# Fitting a minibinder to a DUF473 domain-containing protein

A histidine on a helix of the target, a DUF473 domain-containing protein, presented both its ring and its backbone to the binder. Around it lay nonpolar patches bordered by charged residues. The starting design, an 83-residue minibinder, covered this site with three helices and a long C-terminal loop. Every structure here was predicted, and every statement about binding was inferred from those structures without any measurement.

Target sequence: MMRCIALTGMSNHVMGDLKNRLLRTIEIRSPHNFAGVLHIDVGDPVFLSSTSPNDITAGTTGLVARLQRRDISIHRVVQSSNLFYEEREAMMARLQLVAECSGRVQRIIQFELGSALVVDVEERPVYAAQ

Starting binder sequence: SPREERERYARFLENFARKVEEAIEKRGKKNPEEKEILERFLEEVEETLRNIDEIPEEFFEEGFVESFRQGLWPPYRPTKILQ

Structure prediction before any mutation:
Amino acid sequence: MMRCIALTGMSNHVMGDLKNRLLRTIEIRSPHNFAGVLHIDVGDPVFLSSTSPNDITAGTTGLVARLQRRDISIHRVVQSSNLFYEEREAMMARLQLVAECSGRVQRIIQFELGSALVVDVEERPVYAAQ
Amino acid sequence: SPREERERYARFLENFARKVEEAIEKRGKKNPEEKEILERFLEEVEETLRNIDEIPEEFFEEGFVESFRQGLWPPYRPTKILQ
């Protein structure tokens, strides 16, 4: 049993790359996941799931990966239409991750609007037959 | 309702700002570059909170906060609004 920050809504592409044990750089742009990134360090375990953040429950499966590198940056996002023009700065994190095993959520420890999602995860044997 | 969604957005931003402040305190001494980046971001969040009541009501349709937290919409920022 290990306690992890959870990153949710991961694309199938990211999940597939991690399942194949590729070292993967991913970009975190969602405010929900960025809140989780603020509180992890290199070497920490991270739980990743393609499940939406509101659908995470006990029994949700995913991957346990180790954080190899973490970088935070700001970039400018411009939106415009016939009705309005908006410019804003948005946070982005780049994470390098290597999957270690599968995992299943045993319980949700923290689920607060605007904060990191924290879960207890049961480690599972390596991936099912491919 | 738009009023409830505006309140949820404010609550999200308040909690988020608090977590950013904690990260600055915990990491800023060891990583001054990250501290500077987070301080700039915190200022953006706090400015949005200060102007929360000036955001047009039509932005607070049902599901706005959920779309925002999932990264589907950039955060509203009142730097330039043409209509």
């Amino acid at each position: 049993m290990m306690r992890c920050i959870a990153l949710t809504g991961m694309s199938n592409h990211v999940m597939g790359d991690l399942k194949n044990r590729l070292l993967r750089t991913i970009e975190i742009r969602s405010p929900h996941n960025f809140a989780g990134v603020l509180h992890i360090d290199v070497g920490d375990p991270v739980f990743l799931s393609s499940t939406s953040p509101n659908d995470i429950t006990a029994g949700t499966t995913g991957l346990v990966a180790r954080l190899q590198r973490r970088d935070i940056s700001i970039h400018r996002v411009v939106q415009s239409s016939n009705l309005f023009y908006e410019e804003r700065e948005a946070m982005m994190a780049r994470l390098q991750l290597v999957a270690e095993c599968s995992g299943r959520v045993q319980r949700i420890i923290q689920f607060e609007l605007g904060s990191a999602l924290v879960v207890d995860v049961e480690e599972r044997p390596v991936y099912a037959a491919q | 309702s738009p009023r409830e969604e505006r309140e949820r957005y404010a609550r999200f931003l308040e909690n988020f700002a608090r977590k950013v402040e904690e990260a600055i305190e915990k990491r800023g001494k060891k990583n001054p570059e990250e501290k500077e980046i987070l301080e700039r971001f915190l200022e953006e969040v706090e400015e949005t909170l200060r102007n929360i009541d000036e955001i047009p009501e039509e932005f607070f349709e049902e599901g706005f906060v959920e779309s925002f937290r999932q990264g589907l919409w950039p955060p509203y920022r009142p730097t330039k609004i043409l209509q």

A script chose the edits, all of them in the binder. Each variant was built on the best design so far and compared with it.

## Helix 3, the adjoining loop and helix 2

The first edit, V65F, enlarged a valine on helix 3 that only grazed the target's L113. It was predicted to strengthen binding and was carried forward. The phenylalanine packed against L113, so its ring probably spanned a gap that the short valine could not, covering more nonpolar surface.

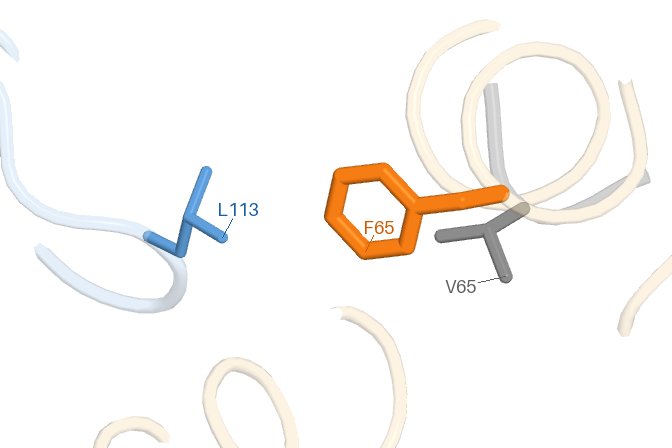
V65F beside the target's L113, with the old side chain in gray, the new one in orange and the target in blue. Dashes in these pictures mark polar contacts in a single prediction; the text follows the consensus of the predictions, so the two can differ.

R6K/L72E changed a helix 1 arginine with no lasting target contact and a loop leucine that brushed the target's P31. The calculation favored the pair, and both edits were kept. K6 stayed clear of the target, while E72 formed salt bridges with the target's R29 and R88, and the binder's W73 settled against the target's M91. Charge pairing is a plausible explanation, although neither edit was tested alone.

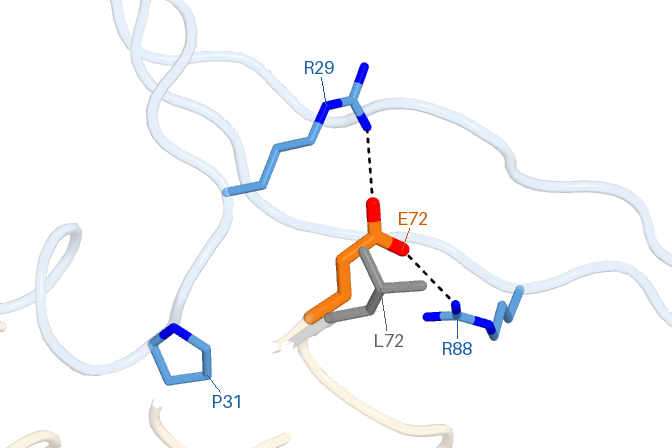
L72E with the target's R29, P31 and R88.

E33R reversed the charge of a helix 2 residue that had no regular partner on the target. Predicted affinity was about the same, and the edit was dropped. The arginine hydrogen-bonded to the backbone of the target's I72, but an exposed bond of this kind may do little more than replace one to water.

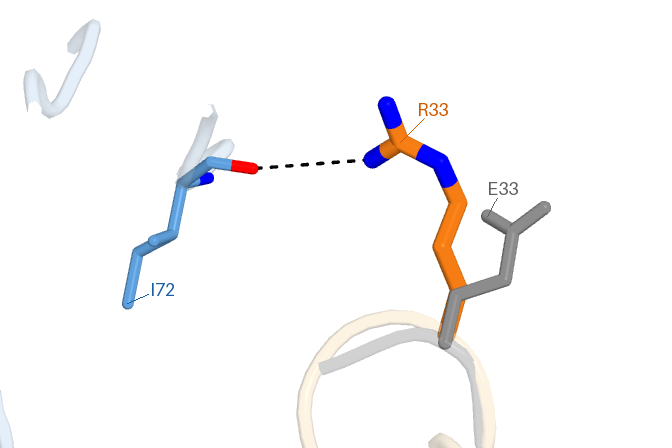
E33R near the target's I72.

R69E/E72L altered helix 3 and the loop together. The binder's R69 had rested against the target's H32 and P53, hydrogen-bonded to its N54 and paired backbones with H32, while E72 had held the salt bridges to the target's R29 and R88. This variant was predicted to bind more weakly and was set aside.

E69 still engaged H32 but no longer reached P53 or N54, and the binder's E66 also lost its bond to N54. L72 found no stable partner. The loss of polar contacts at either position, or both, could account for the result.

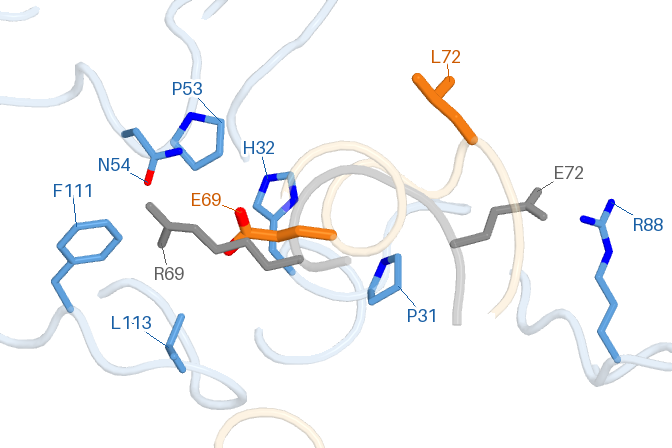
R69E/E72L among target residues including H32, P53, N54 and R88.

## Helix 1 and the target's acidic patch

In R11K/T79Y, the old arginine on helix 1 had just reached the target's L113, and the loop threonine had lain against the target's E86. The calculation showed no clear preference, so neither edit was retained. K11 packed against L113, Y79 made no lasting contact, and the binder's R77 gained a salt bridge to E86. The loop also picked up backbone hydrogen bonds, which shows that new contacts need not raise predicted affinity.

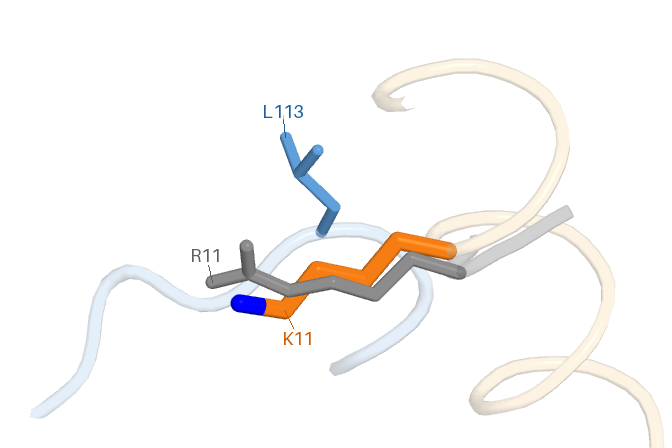
R11K next to the target's L113.

E44D shortened an acidic side chain on helix 2 that sat close to the target's similarly charged E89. Predicted binding was essentially unchanged, and glutamate stayed. The aspartate had largely withdrawn from E89, which suggests that the original repulsion cost little.

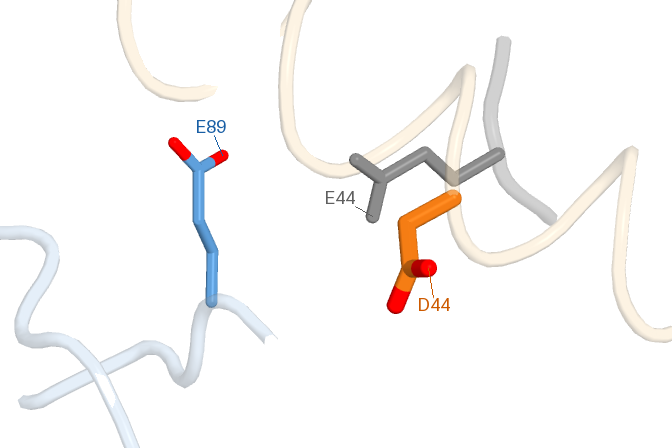
E44D opposite the target's E89.

R11A removed most of the side chain that skimmed the target's L113. The variant was predicted to bind about as tightly and was not adopted. Alanine had no persistent contact with the target, so the arginine's reach and charge were apparently dispensable.

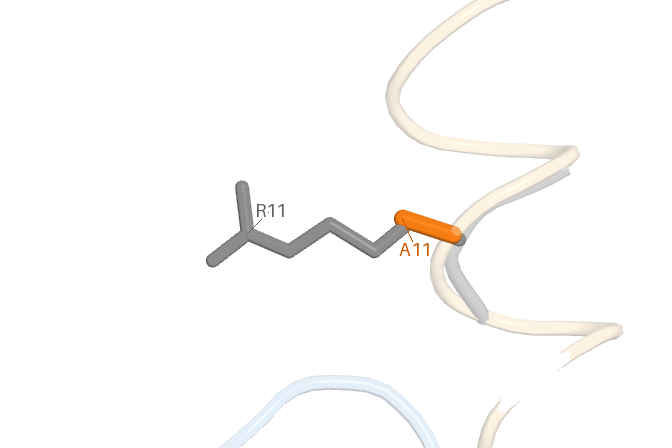
R11A, with no target residue close enough to be drawn.

One position along, F12L replaced a ring that lay against the target's P31, H32, L113 and G114. Predicted affinity was far lower, and phenylalanine remained. Leucine still met L113 and G114 but fell short of P31 and H32. The broad ring probably joined the target's loop and helix into one buried patch, which a smaller side chain could not do despite being hydrophobic too.

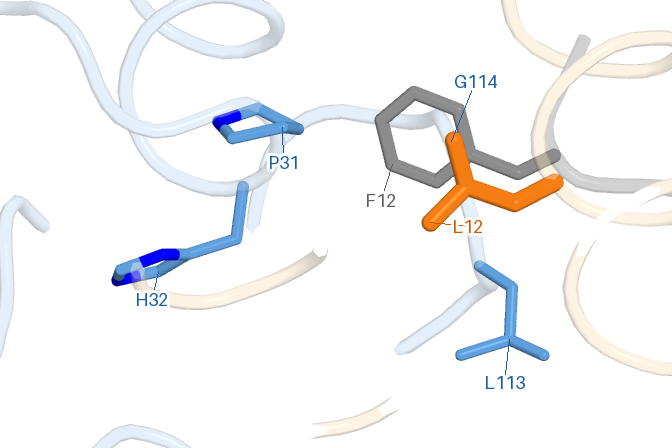
F12L with the target's P31, H32, L113 and G114.

## The C-terminal loop and the end of helix 3

T79K put a positive charge in place of the threonine that leaned on the target's E86. It made no appreciable difference to predicted binding and was left behind. The lysine formed no salt bridge with E86 and only brushed the target's Y85. Together with the earlier tyrosine variant, this suggests that position 79 contributed little.

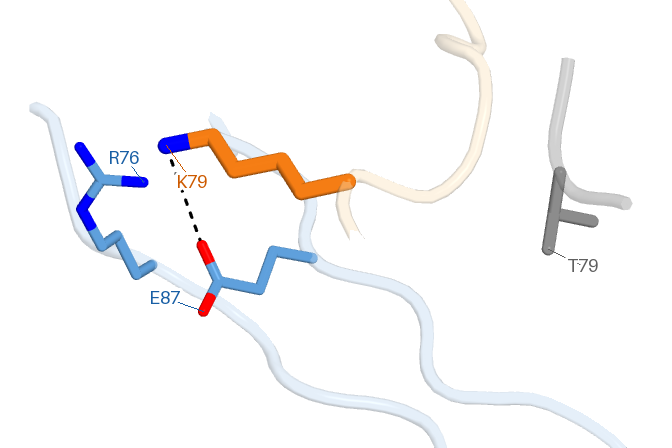
T79K with the target's R76 and E87, the old binder laid onto the new pose.

P75E replaced a loop proline that had no consistent contact with the target. The edit was predicted to impair binding and was discarded. The glutamate made only glancing contact with the target's R88 and E89, and the binder's Q70 came away from the target's P53. These contacts do not clearly explain the result. Proline restricts the backbone, so it may have helped to hold the loop in shape.

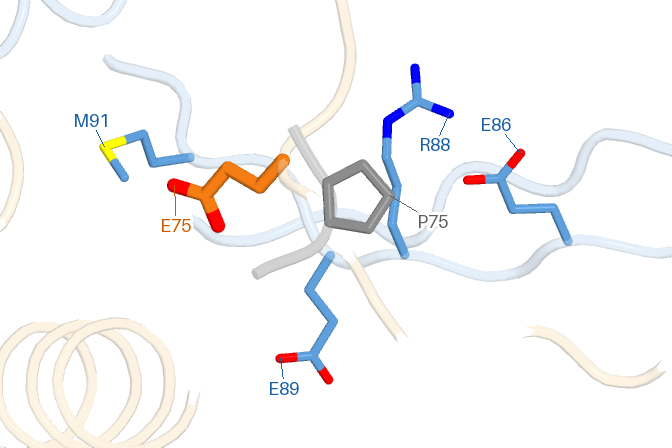
P75E near the target's E86, R88, E89 and M91.

Q70F/I81Y introduced aromatic rings where glutamine had rested on the target's P53 and isoleucine had grazed its L83 and F84. The calculation disfavored the combination, and it was not kept. F70 packed against the target's H32 and P53, whereas Y81 had no stable contact. The binder's R69 lost its packing with P53, and its W73 left the target's M91. The ring at position 70 may have displaced its neighbor, but its effect cannot be separated from that of I81Y.

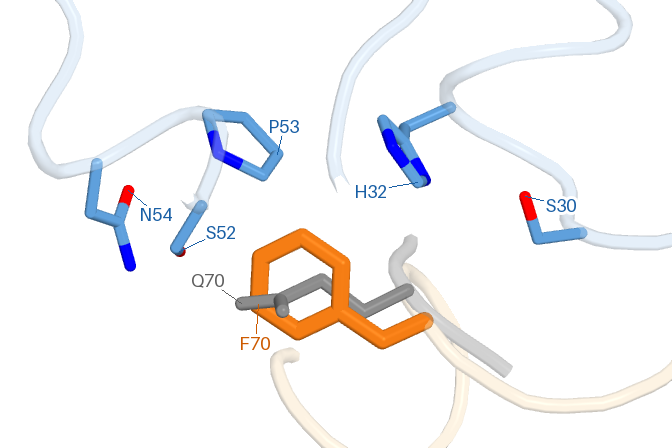
Q70F with the target's S30, H32, S52, P53 and N54.

## Helices 1 and 2 around the target's R70 and M91

R27N removed a helix 1 arginine that formed a salt bridge with the target's D41 but also sat near the target's positively charged R70. Predicted affinity held level, and arginine was retained. The asparagine scarcely reached R70, while the binder's K26 took up a salt bridge to D41 and a hydrogen bond to the backbone of the target's H39. This neighboring lysine may have made up for the loss.

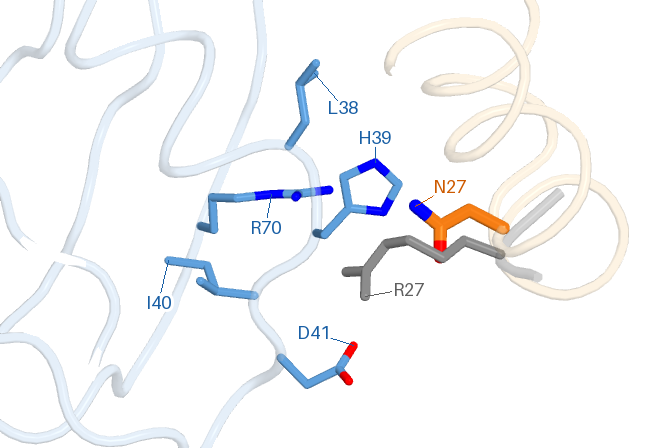
R27N with the target's L38, H39, I40, D41 and R70.

On helix 2, L38R replaced a binder leucine in light contact with the target's own L38 and with its M91. This was predicted to weaken binding, so the leucine stayed. The new arginine lay close to the target's R70. Repulsion between them, and the cost of placing a charge beside nonpolar residues, are both likely reasons.

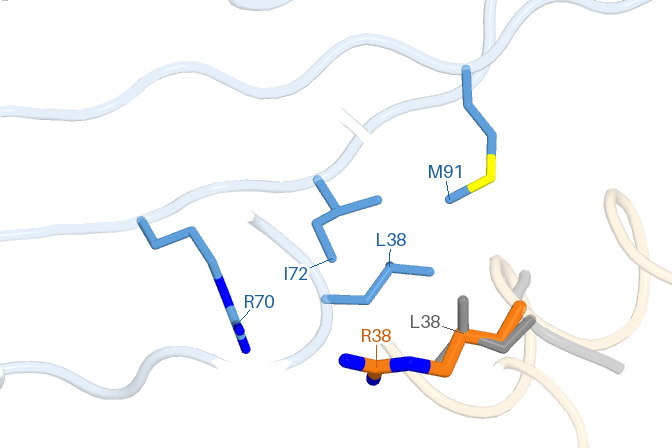
The binder's L38R edit with the target's L38, R70, I72 and M91.

F41G stripped away a helix 2 side chain that had packed against the target's M91. The variant was predicted to bind more tightly and became the best design so far. Glycine itself hardly touched the target's I74 and M91, but the binder's F16 now reached M91. The binder's E44 also packed against the target's E89, and its W73 paired backbones with the target's R29. Glycine usually destabilizes a helix, yet here removing the bulky ring may have let the surrounding residues seat more closely.

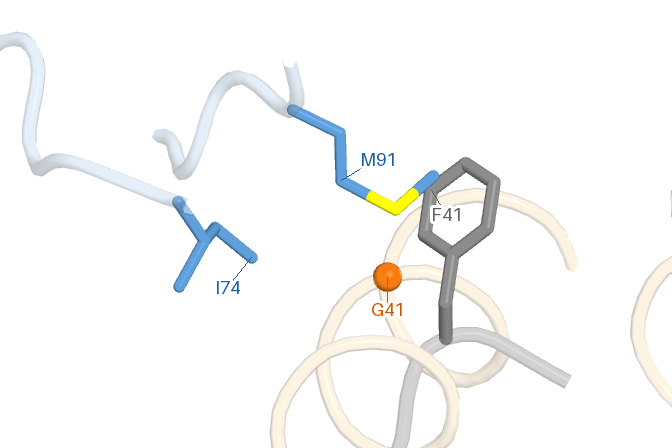
F41G beside the target's I74 and M91.

## The loop and the helices that flank it

W73I/P78N changed two loop residues. The tryptophan had lain against the target's S30, P31 and M91 and shared a backbone hydrogen bond with its R29, while the proline had skimmed its E86. The calculation rated the variant about equal, and it was not carried forward.

I73 had no lasting target contact, and N78 packed against E86. Elsewhere, the binder's N15 gained packing with the target's E112 and G114. Such gains may have offset the losses, or the tryptophan may have mattered less than its contacts implied.

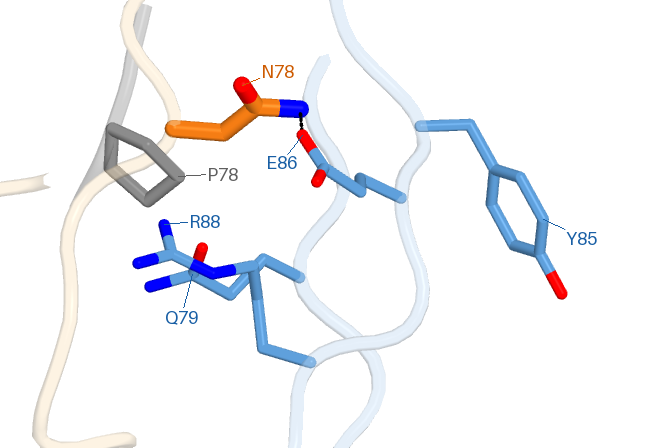
P78N with the target's Q79, Y85, E86 and R88.

A23Y/R40H replaced a helix 1 alanine that grazed the target's L38 and H39, along with a helix 2 arginine that lay against the target's I74 and formed a salt bridge with its E89. Predicted affinity was lower, and both edits were dropped.

Y23 packed against the target's L38 and hydrogen-bonded to its R70. H40 still touched I74 and E89, but with a hydrogen bond in place of the salt bridge. Along helix 1, the binder's F16, K19 and R27 lost contacts with the target's L38, H39 and I40, respectively. The tyrosine may have wedged that helix away, the lost charge pair may have mattered, or both.

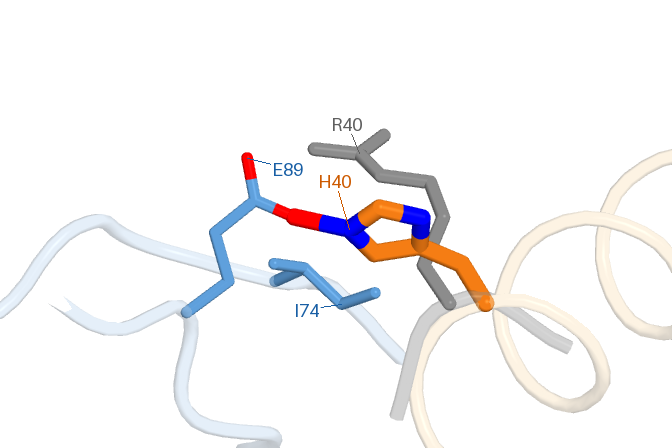
R40H with the target's I74 and E89.

E72Y replaced the loop glutamate, which in the best design so far now only brushed the target's R29 and P31. Binding was predicted to be much the same, and glutamate was kept. Tyrosine found no steady partner, and the binder's G71 and W73 lost their backbone bonds to the target's S30 and R29. By this stage, neither the charge at position 72 nor those bonds appeared essential.

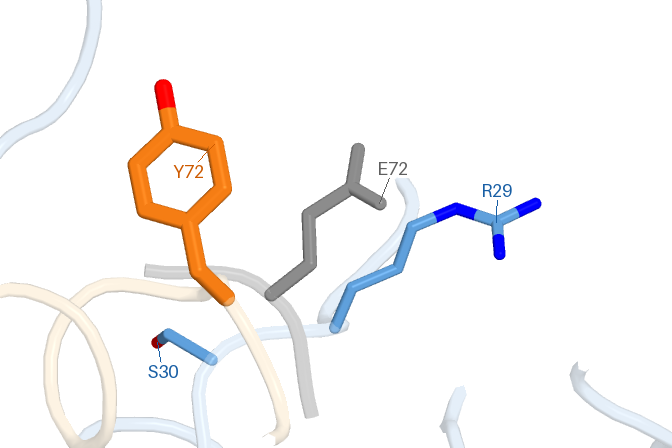
E72Y near the target's R29 and S30.

F65S/E72D exchanged the ring resting on the target's L113 for a small polar group and shortened the glutamate lying loosely by the target's R29 and P31. The pair was disfavored by the calculation and was not adopted. S65 lost touch with the target, D72 packed against R29, and the binder's F16 left the target's L38. Uncovering L113 is a likely cause given the result for V65F alone, although this variant did not isolate it.

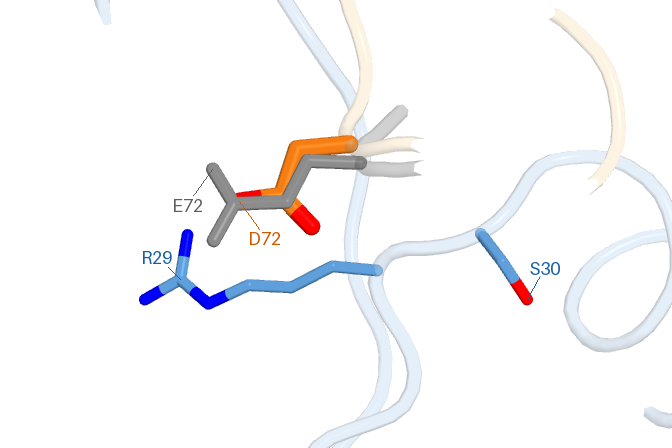
E72D beside the target's R29 and S30.

## The interface as a whole

The best design overall carried R6K/F41G/V65F/L72E. It was predicted to bind far more tightly than the starting design, and its interface was modelled with confidence.

Final binder sequence: SPREEKERYARFLENFARKVEEAIEKRGKKNPEEKEILERGLEEVEETLRNIDEIPEEFFEEGFFESFRQGEWPPYRPTKILQ

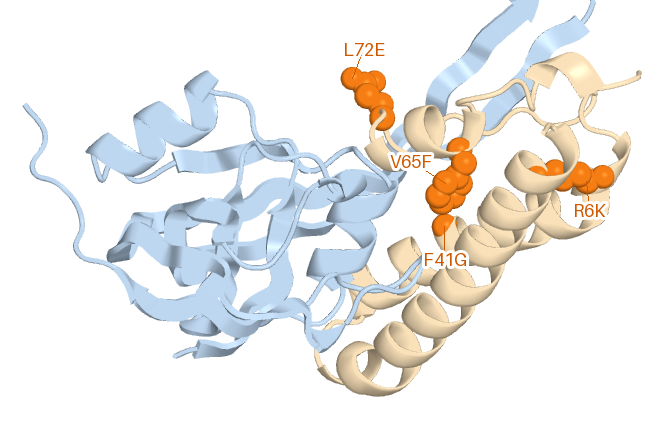
The final complex, with the target in pale blue, the binder in pale orange and the side chains that differ from the start as orange spheres.

The predictions favored aromatic rings around the target's L113. The clearest case was the binder's F12, which also reached the target's P31 and H32, and phenylalanine was preferred to valine at position 65. At binder position 41 they favored glycine over phenylalanine, with the binder's F16 covering the target's F34, A35, L38 and M91.

Among polar residues, the predictions supported keeping the binder's R69 and Q70 near the target's H32, P53 and N54, and its R40 opposite the target's E89. That evidence came from paired edits, as did the case for a small residue at position 23. Glutamate at position 72 arrived in a favored pair but later proved replaceable, and binder positions 11, 27, 33, 44 and 79 tolerated the substitutions tried.

The changes to avoid, by these calculations, were shrinking F12, placing a positive charge at binder position 38 near the target's R70, and exchanging the loop's P75 for glutamate. Overall, the predictions favored a binder with rings at positions 12 and 65, a nonpolar residue at 38, minimal bulk at 41 and its arginines at 40 and 69 left in place.